# Editing a minibinder against a winged helix-turn-helix regulator

The starting design was an 80-residue minibinder that lay against a winged helix-turn-helix transcriptional regulator from Sphingomonadales, with its fourth helix making much of the contact.

Target sequence: MSSGQPRFDLVDFGNYISQVNPVIRTTTEAIEALRAFNRFHTQFFGVLEASFMGSGLSLAEARVLFEIARCQPVPASGIQAELGLDAGYLSRMIRRFEASELVYRDRGVDARQRPISLTVKGRDVLGAVDSEVQQDVAASIAHLDSLDRAALVEALQTVTALLSRGKAER

Starting binder sequence: LLLLFDDDDDFDEDDLDDEELEEYAKEMMKRFAKFMSENYGVDEEEVYNKFEKKWKQRDAISPRDIIQELKFLFKYFGVL

Folding the sequences together gives this model.
């Protein structure tokens, strides 16, 4: 009559739970969840369209212009260090941006630095890119009501907070 | 994750003429399209055709710079 009652050792139960338990999140499970989200996000937002951008910019070109906007006036070495681009490629890209009047170099006090800033035209090009991205994102979430939008914002803020905690320490 | 050009360290892009660079860039586009299809579920031929169309629309962009753009894209999506 006593055969129907299982016996648990608390140490053994804790070990068993951590090995098979979906409520305890291992490093591997977190990595897999983030990778799965990145795959979904890429497919969901049409990453190919973002990579080509309607402005005629490549992803790398857009990233360089955004970095200039964020840090201007900025030397080419600073852009290279942040984005990890090939030095020759970045140099040729900046020359194309200058020829297209998207950026200018400070010809003032220190010619050896030659920091880079956006022109008015460069800011307009980035504004158009940003506006197109906003329209695409707005279309992608247009089916959400206000409650679902609030839930989305909260979820994204949580993810951003968790992933950002270690990056800004230096 | 595999980076396309990291597996061939004896390959120097500076040794290629323009026709060879163009063929290399086309091969990289094919490999990128296949990578995206296998890992992100997008249509392989659609990815390649959109990339090729955009390359043709961009005058003054050399095959050398297309190769660098593709390396950046592989690095970006290969980490995901």
């Amino acid at each position: 009559m006593s055969s129907g009652q299982p016996r648990f050792d608390l140490v053994d139960f804790g070990n068993y739970i951590s090995q098979v338990n979906p409520v305890i999140r291992t490093t591997t499970e977190a990595i897999e969840a983030l990778r799965a989200f990145n795959r979904f996000h890429t497919q969901f937002f049409g990453v190919l369209e973002a990579s080509f951008m309607g402005s005629g910019l490549s992803l790398a070109e857009a990233r360089v212009l955004f970095e200039i906007a964020r840090c201007q006036p900025v030397p080419a070495s600073g852009i290279q260090a942040e984005l990890g681009l090939d030095a020759g490629y970045l140099s040729r890209m900046i020359r194309r941006f200058e020829a297209s009047e998207l950026v200018y170099r400070d010809r003032g006090v220190d010619a050896r630095q030659r920091p880079i800033s956006l022109t008015v035209k460069g800011r307009d090009v980035l504004g158009a890119v940003d506006s197109e991205v906003q329209q695409d994102v707005a279309a992608s979430i247009a089916h959400l009501d206000s409650l679902d939008r609030a839930a989305l914002v909260e979820a994204l803020q949580t993810v951003t907070a968790l992933l950002s905690r270690g990056k800004a320490e230096r | 994750l595999l980076l396309l050009f990291d597996d061939d360290d004896d390959f120097d892009e500076d040794d290629l003429d323009d026709e060879e660079l163009e063929e290399y860039a086309k091969e990289m586009m094919k490999r990128f399209a296949k990578f995206m299809s296998e890992n992100y579920g997008v249509d392989e031929e659609e990815v390649y055709n959109k990339f090729e169309k955009k390359w043709k629309q961009r005058d003054a962009i050399s095959p050398r710079d297309i190769i660098q753009e593709l390396k950046f894209l592989f690095k970006y999506f290969g980490v995901l």

On that helix, Phe72, Leu73 and Tyr76 gathered around target Leu59. The binder's Asp65 formed salt bridges with target Arg92 and Arg96, and its Arg58 paired with target Glu61. Elsewhere, binder Phe51 met target Phe52, and binder Tyr40 rested on target Arg39 and Thr42.

All structures and binding effects described here were computed, not measured. A script chose the edits and applied them to the best design so far, called the baseline.

## Lys54Arg

Lys54, in the binder's third helix, only grazed target Met53 and Leu57. Changing it to arginine sharply decreased predicted affinity, and the starting design remained the baseline.

The variant could not be placed reliably on the target. Both side chains are positive, so arginine's bulkier tip may have been the difficulty.

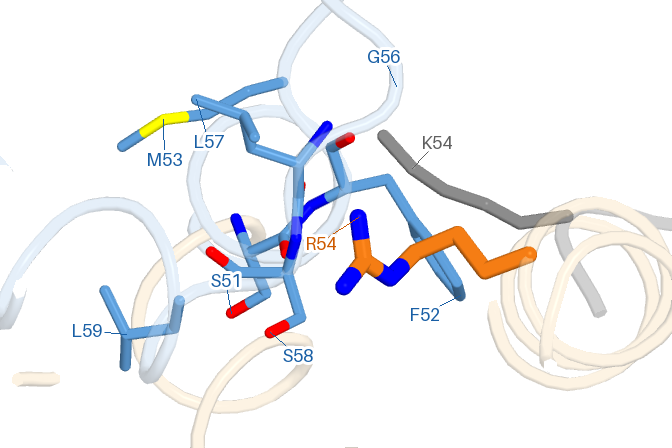
Lys54Arg, with the old side chain in gray, the new one in orange, and target residues including Phe52, Met53 and Leu57 in blue. In every panel, a dashed line is a polar contact in that particular model; the text goes by what most predictions agree on, which may be fewer bonds.

## Leu73Met

Leu73, in the binder's fourth helix, sat against target Leu59. Compared with the baseline, the design carrying Leu73Met showed a gain in predicted affinity, and the edit was kept.

Methionine touched target Phe52 as well as Leu59, suggesting that its longer, flexible chain could bridge the two hydrophobic residues. Binder Lys50 also picked up target Met53, while binder Glu69 lost a hydrogen bond to target Tyr89.

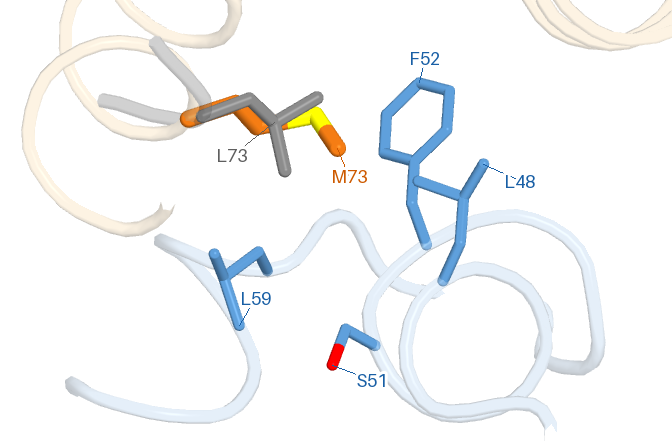
Leu73Met beside target Leu48, Ser51, Phe52 and Leu59.

## Glu69Lys

One turn earlier, binder Glu69 lay against target Ser58 and Tyr89, close to the like charge of target Glu61. The Glu69Lys variant was predicted to be a much weaker binder and was discarded.

No dependable bound structure emerged. A positive charge might look attractive beside the target's Glu61, but the site apparently valued the glutamate more.

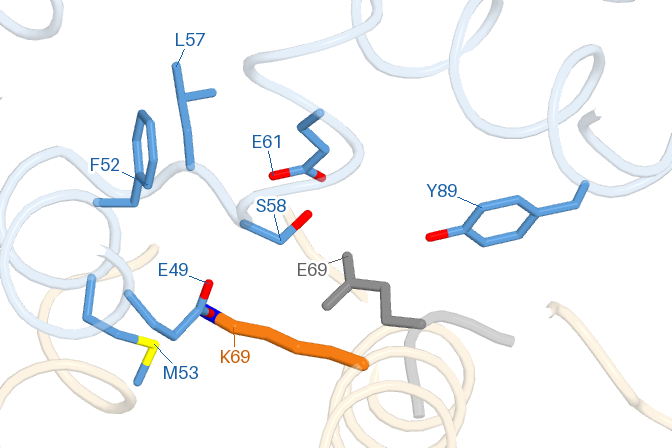
Glu69Lys with target residues including Ser58, Glu61 and Tyr89.

## Leu80Phe

Leu80, at the binder's C-terminus, had no consistent target partner in this baseline. Replacing it with phenylalanine left predicted affinity about the same, so leucine stayed.

The ring reached target Asn38, but a hydrophobic group meeting a polar residue at a chain end probably adds little.

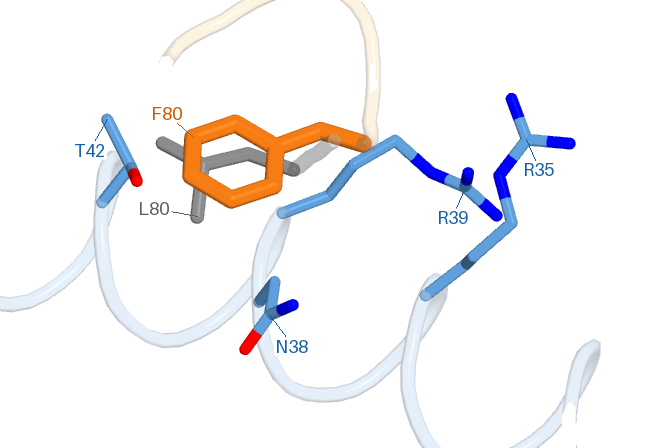
Leu80Phe near target Arg35, Asn38, Arg39 and Thr42.

## Lys54Ala

Binder Lys54 now donated a hydrogen bond to the backbone of target Phe52 and leaned on target Met53. Relative to the baseline, Lys54Ala gained predicted affinity and was carried forward.

Alanine only brushed Phe52. Binder Glu69 gained a hydrogen bond to target Ser58, while binder Phe32 lost touch with target Leu48. A small side chain here may let the surfaces settle together, outweighing the lysine's lost contacts.

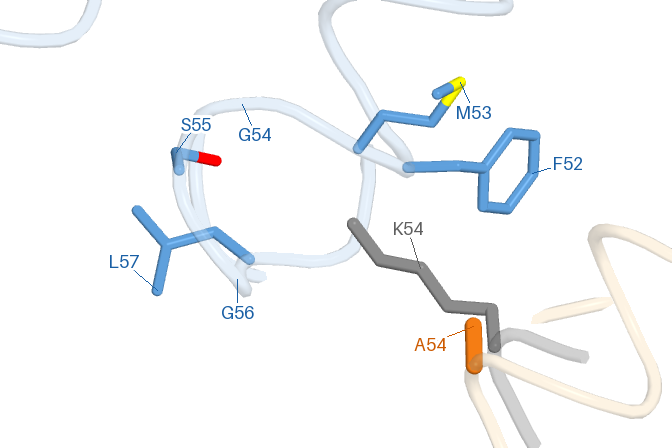
Lys54Ala beside the target stretch from Phe52 to Leu57.

## Asn39Phe, Glu69Val and Lys75Leu

Binder Asn39, in the second helix, skimmed target Arg39, and binder Lys75, in the fourth, skimmed target Leu83 and Gly84. Glu69 held its hydrogen bond to target Ser58. The triple variant was modelled as far weaker and was dropped.

Its position on the target was uncertain. Valine cannot supply glutamate's hydrogen bond, a plausible cause, although the three edits were not separated.

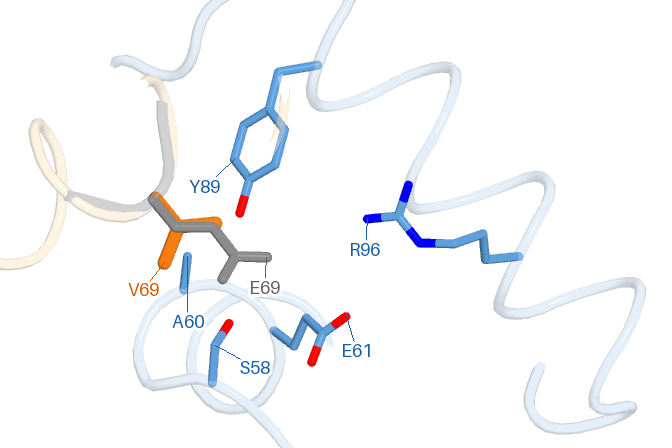
Glu69Val with target Ser58, Ala60, Glu61, Tyr89 and Arg96.

## Gly41Ser, Gln68Pro and Glu69Leu

The binder's loop residue Gly41 lightly touched target Gln43, its Gln68 rested on target Asp86 and Tyr89, and its Glu69 engaged target Ser58. Together, the edits greatly decreased predicted affinity, and none was kept.

The model found no convincing complex. Proline tends to disrupt helices and leucine removes the carboxylate, so either could have unsettled the fourth helix's fit.

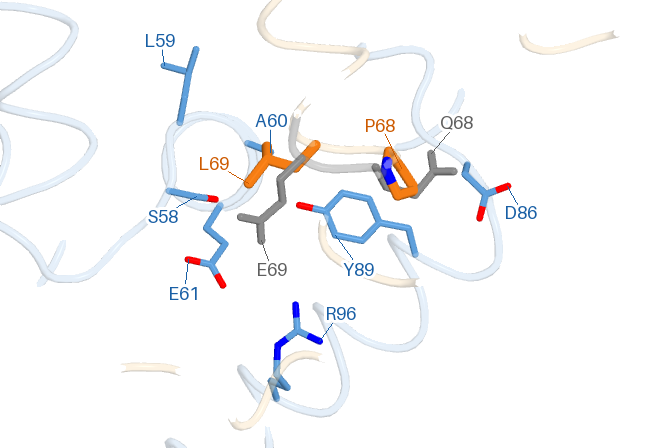
Gln68Pro and Glu69Leu with target residues including Ser58, Asp86 and Tyr89.

## Ala54Val, Phe77Ser and Leu80Gln

Binder Ala54 grazed target Phe52. Near the binder's end, Phe77 covered target Leu48 and Leu80 now met target Asn38. Against the baseline, this design showed a loss of predicted affinity and was set aside.

Valine pressed against Phe52, but serine and glutamine found no lasting partners. The binder shifted, and its Tyr40 left target Thr42. Trading hydrophobic side chains for polar ones may have loosened the fit, though valine's bulk could also have contributed.

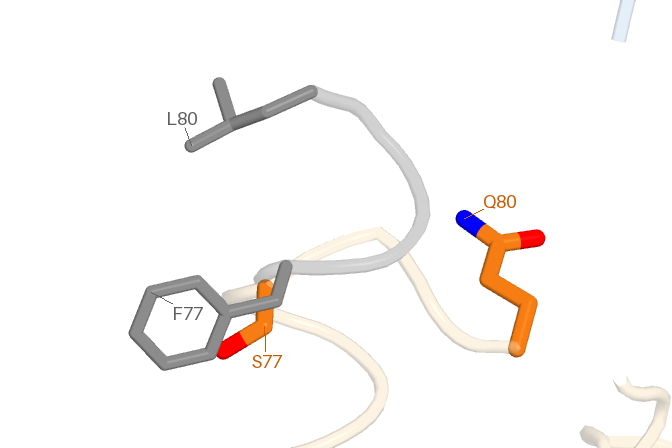
Phe77Ser and Leu80Gln, with no target residue near enough to be drawn.

## Val42Phe

Val42, in the loop after the binder's second helix, made no regular contact with the target. The Val42Phe variant was predicted to be neither clearly stronger nor weaker, and the baseline stood.

The ring reached target Gln43 and Leu48. Binder Phe32 also regained Leu48, and binder Ile61 met target Arg96. These added contacts do not explain the flat result.

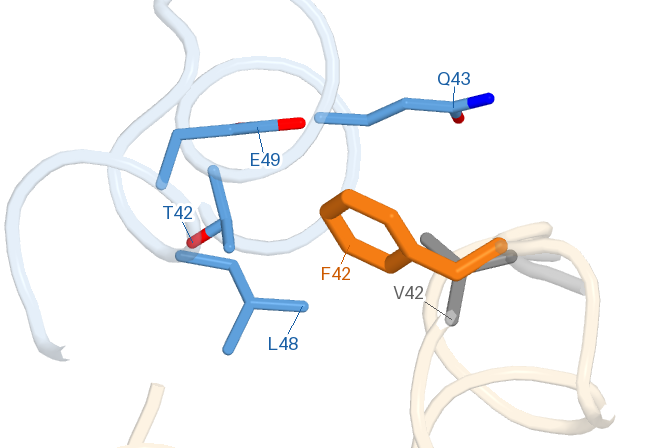
Val42Phe among target Thr42, Gln43, Leu48 and Glu49.

## Arg58Tyr, Ala60Gln and Asp65Trp

In the loop before the binder's fourth helix, Arg58 paired with target Glu61 while lying near target Arg96, and Ala60 had no settled partner. Binder Asp65 touched target Tyr89 and bridged to target Arg92 and Arg96. The combined change steeply decreased predicted affinity and was rejected.

No reliable binding arrangement remained. Removing these salt bridges probably hurt, and tryptophan may have crowded the site, but no single edit can be blamed.

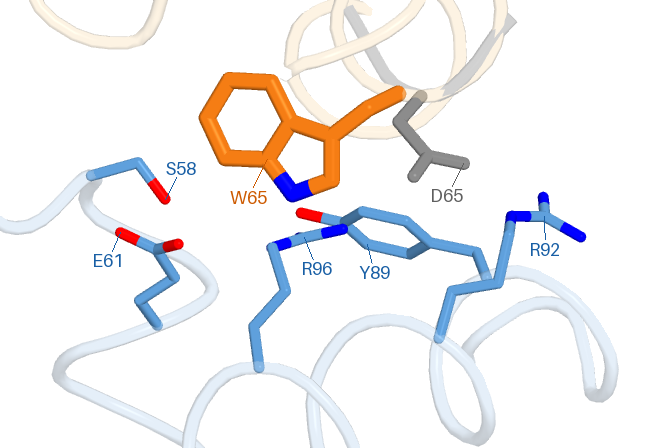
Asp65Trp with target residues including Tyr89, Arg92 and Arg96.

## Tyr40Phe, Val42Phe and Phe77Tyr

Binder Tyr40, in the second helix, lay on target Arg39 and Thr42. The binder's Val42 was unengaged, and its Phe77 touched target Leu48. Compared with the baseline, the design with all three edits gained predicted affinity and replaced it.

Phe40 kept the same partners, Phe42 spanned target Thr42, Gln43 and Leu48, and Tyr77 met target Val47. Binder Glu69 added hydrogen bonds to the backbone of target Leu59 and Ala60, suggesting better seating overall. Since Val42Phe alone had been neutral, the gain apparently needed at least one of its companions.

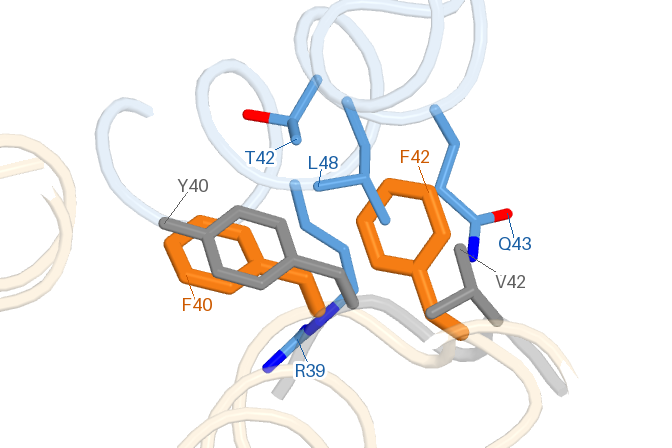
Tyr40Phe and Val42Phe beside target Arg39, Thr42, Gln43 and Leu48.

## Leu1Ser, Trp55Ala and Gln68His

The binder's N-terminal Leu1 had no stable target contact. Its Trp55, in the third helix, touched target Phe52, and its Gln68 met target Asp86 and Tyr89. This variant was the weaker binder in the predictions and was not adopted.

Histidine kept glutamine's partners, but neither Ser1 nor Ala55 engaged the target, and binder Glu69 lost its bonds to the target backbone. Both that loss and the missing tryptophan ring could have mattered.

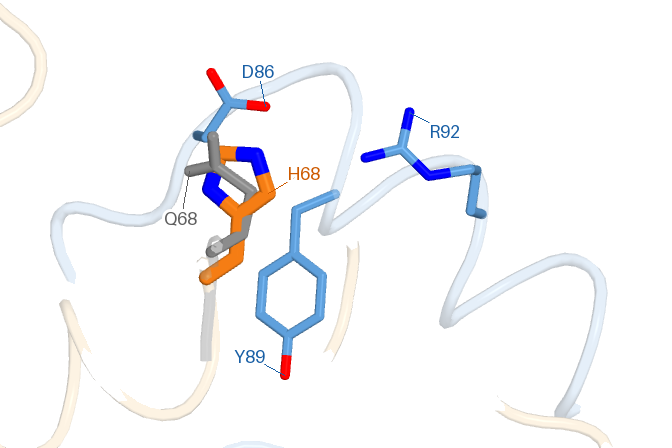
Gln68His beside target Asp86, Tyr89 and Arg92.

## Phe32Gln, Phe42Trp and Lys75Ala

Binder Phe32, in the second helix, shared target Leu48 with binder Phe42, which also covered target Thr42 and Gln43. Binder Lys75 brushed target Leu83 and Gly84. The three edits decreased predicted affinity and were discarded.

Tryptophan retained the same partners, while Gln32 and Ala75 had none. Binder Tyr77 gained a hydrogen bond to the backbone of target Val47, but binder Glu69 lost those to target Ser58, Leu59 and Ala60. Those losses, with thinner hydrophobic cover on Leu48, may explain the decline.

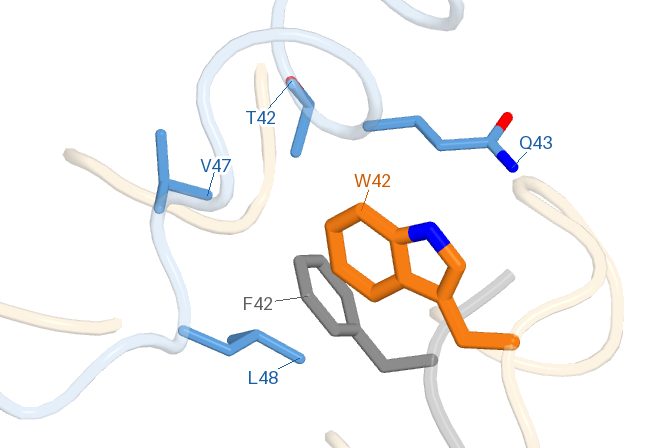
Phe42Trp among target Thr42, Gln43, Val47 and Leu48.

## Gln68His

Here binder Gln68, resting on target Asp86 and Tyr89, was changed alone. Relative to the baseline, Gln68His showed a loss of predicted affinity, so glutamine stayed.

Histidine again kept both partners, and neighboring Glu69 again lost its bonds to the backbone of target Leu59 and Ala60. The rigid ring may displace that glutamate. This edit could therefore account for at least part of the earlier loss seen with Leu1Ser and Trp55Ala.

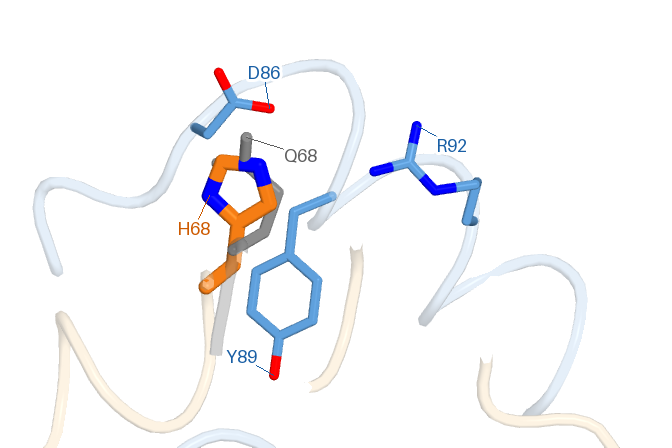
The single edit Gln68His with target Asp86, Tyr89 and Arg92.

## Arg64Gln

Arg64, in the binder's fourth helix, made glancing contact with another positive residue, target Arg92. The Arg64Gln variant was computed to be weaker and was dropped.

Glutamine touched Arg92 just as lightly, while binder Ala54 lost its packing against target Phe52. The local contacts offer no clear explanation.

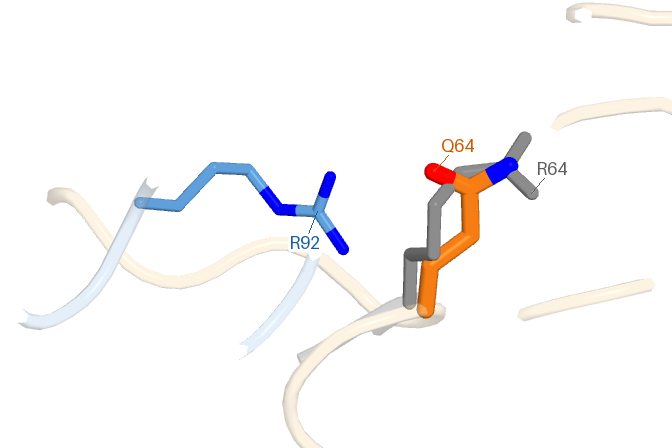
Arg64Gln beside target Arg92.

## Asn39Phe, Val47Ile and Ala54Leu

Binder Asn39 grazed target Arg39. In the binder's third helix, Val47 met target Leu48 and Ala54 met target Phe52. Changing all three lowered predicted affinity, leaving the baseline in place.

Phe39 and Ile47 made no persistent contacts, Leu54 touched target Ser58 instead, and binder Phe42 lost target Gln43 and Leu48. Larger side chains may have pushed the surfaces apart, consistent with a preference for alanine at binder position 54, though the individual effects are unknown.

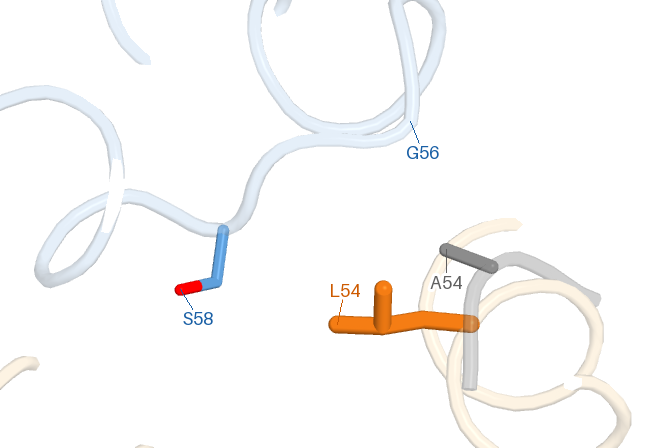
Ala54Leu near target Gly56 and Ser58.

## Ile61Leu

Ile61, in the loop before the binder's fourth helix, just reached target Glu61 and Arg96. Compared with the baseline, Ile61Leu lost predicted affinity, and the design was set aside.

Leucine sat more fully against Arg96, but binder Glu69 lost its packing on target Ser58 and its bonds to the target backbone. A small local gain seems to have disturbed a more valuable site.

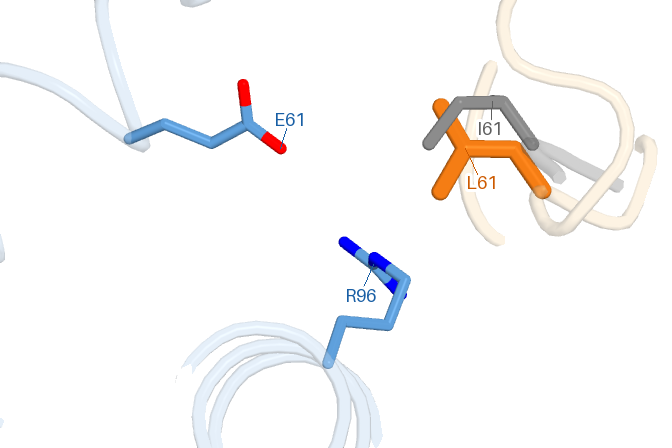
Ile61Leu beside target Glu61 and Arg96.

## Ala60Asp, Ile61Leu and Ser62Pro

In the same binder loop, Ala60 brushed target Arg96, Ile61 skimmed target Glu61 and Arg96, and Ser62 had no regular partner. The triple variant was predicted to be the stronger binder and became the baseline.

Asp60 formed a salt bridge with target Arg96, Leu61 made only light contacts, and Pro62 stayed unengaged. Because Ile61Leu alone had fared worse, the gain presumably depended on the new charge pair, on proline stiffening the loop, or on both.

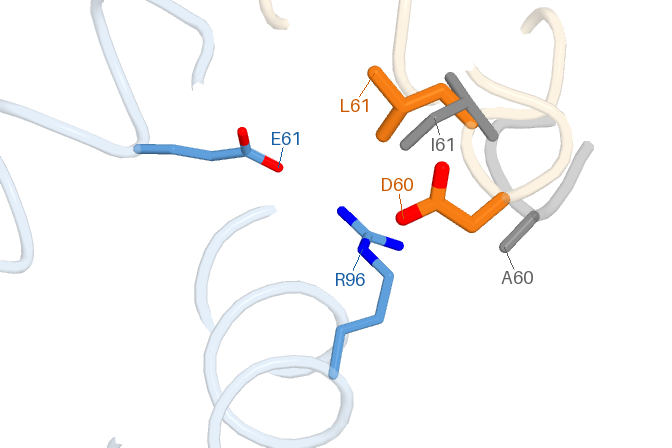
Ala60Asp and Ile61Leu with target Glu61 and Arg96.

## The final design

That design was the best overall, with a confidently modelled interface and far better predicted binding than the start. It carried Tyr40Phe, Val42Phe, Lys54Ala, Ala60Asp, Ile61Leu, Ser62Pro, Leu73Met and Phe77Tyr.

Final binder sequence: LLLLFDDDDDFDEDDLDDEELEEYAKEMMKRFAKFMSENFGFDEEEVYNKFEKAWKQRDDLPPRDIIQELKFMFKYYGVL

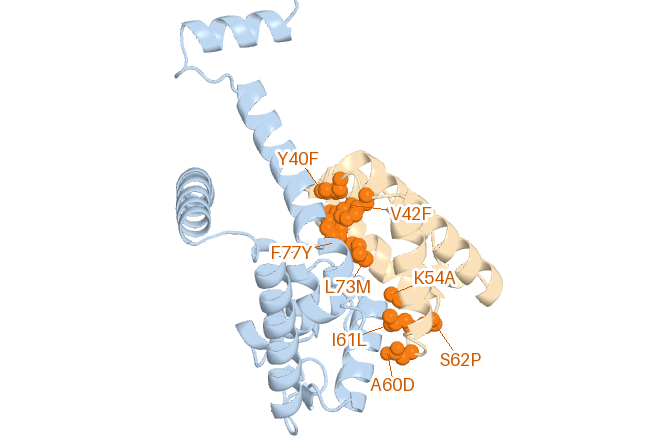
The final complex, with the target in pale blue, the binder in pale orange, and side chains that differ from the start as orange spheres.

## What this target wants from a binder

The predictions favor glutamate at binder position 69, hydrogen bonded to target Ser58 and Tyr89 and to the backbone of target Leu59 and Ala60. Every design replacing it fared far worse, and several other setbacks coincided with losing its backbone bonds. Next door, at binder position 68, glutamine was preferred to histidine.

They also favor hydrophobic cover over target Leu48, Phe52 and Leu59. The binder's Phe51, Phe72 and Tyr76 supplied much of it, though they were never edited. Methionine at binder position 73 and a small alanine at 54 each helped alone, while the aromatic Phe40, Phe42 and Tyr77 helped as a set. Facing target Arg92 and Arg96, the favored binder had acidic residues at 60 and 65, with its Arg58 answering target Glu61.

The predictions argue against bulk at binder position 54, against trading its Arg64 for glutamine and, less certainly because the edits came in groups, against stripping away interface aromatics or salt bridges. An extra contact was not enough in itself, particularly when it came at the expense of the binder's Glu69.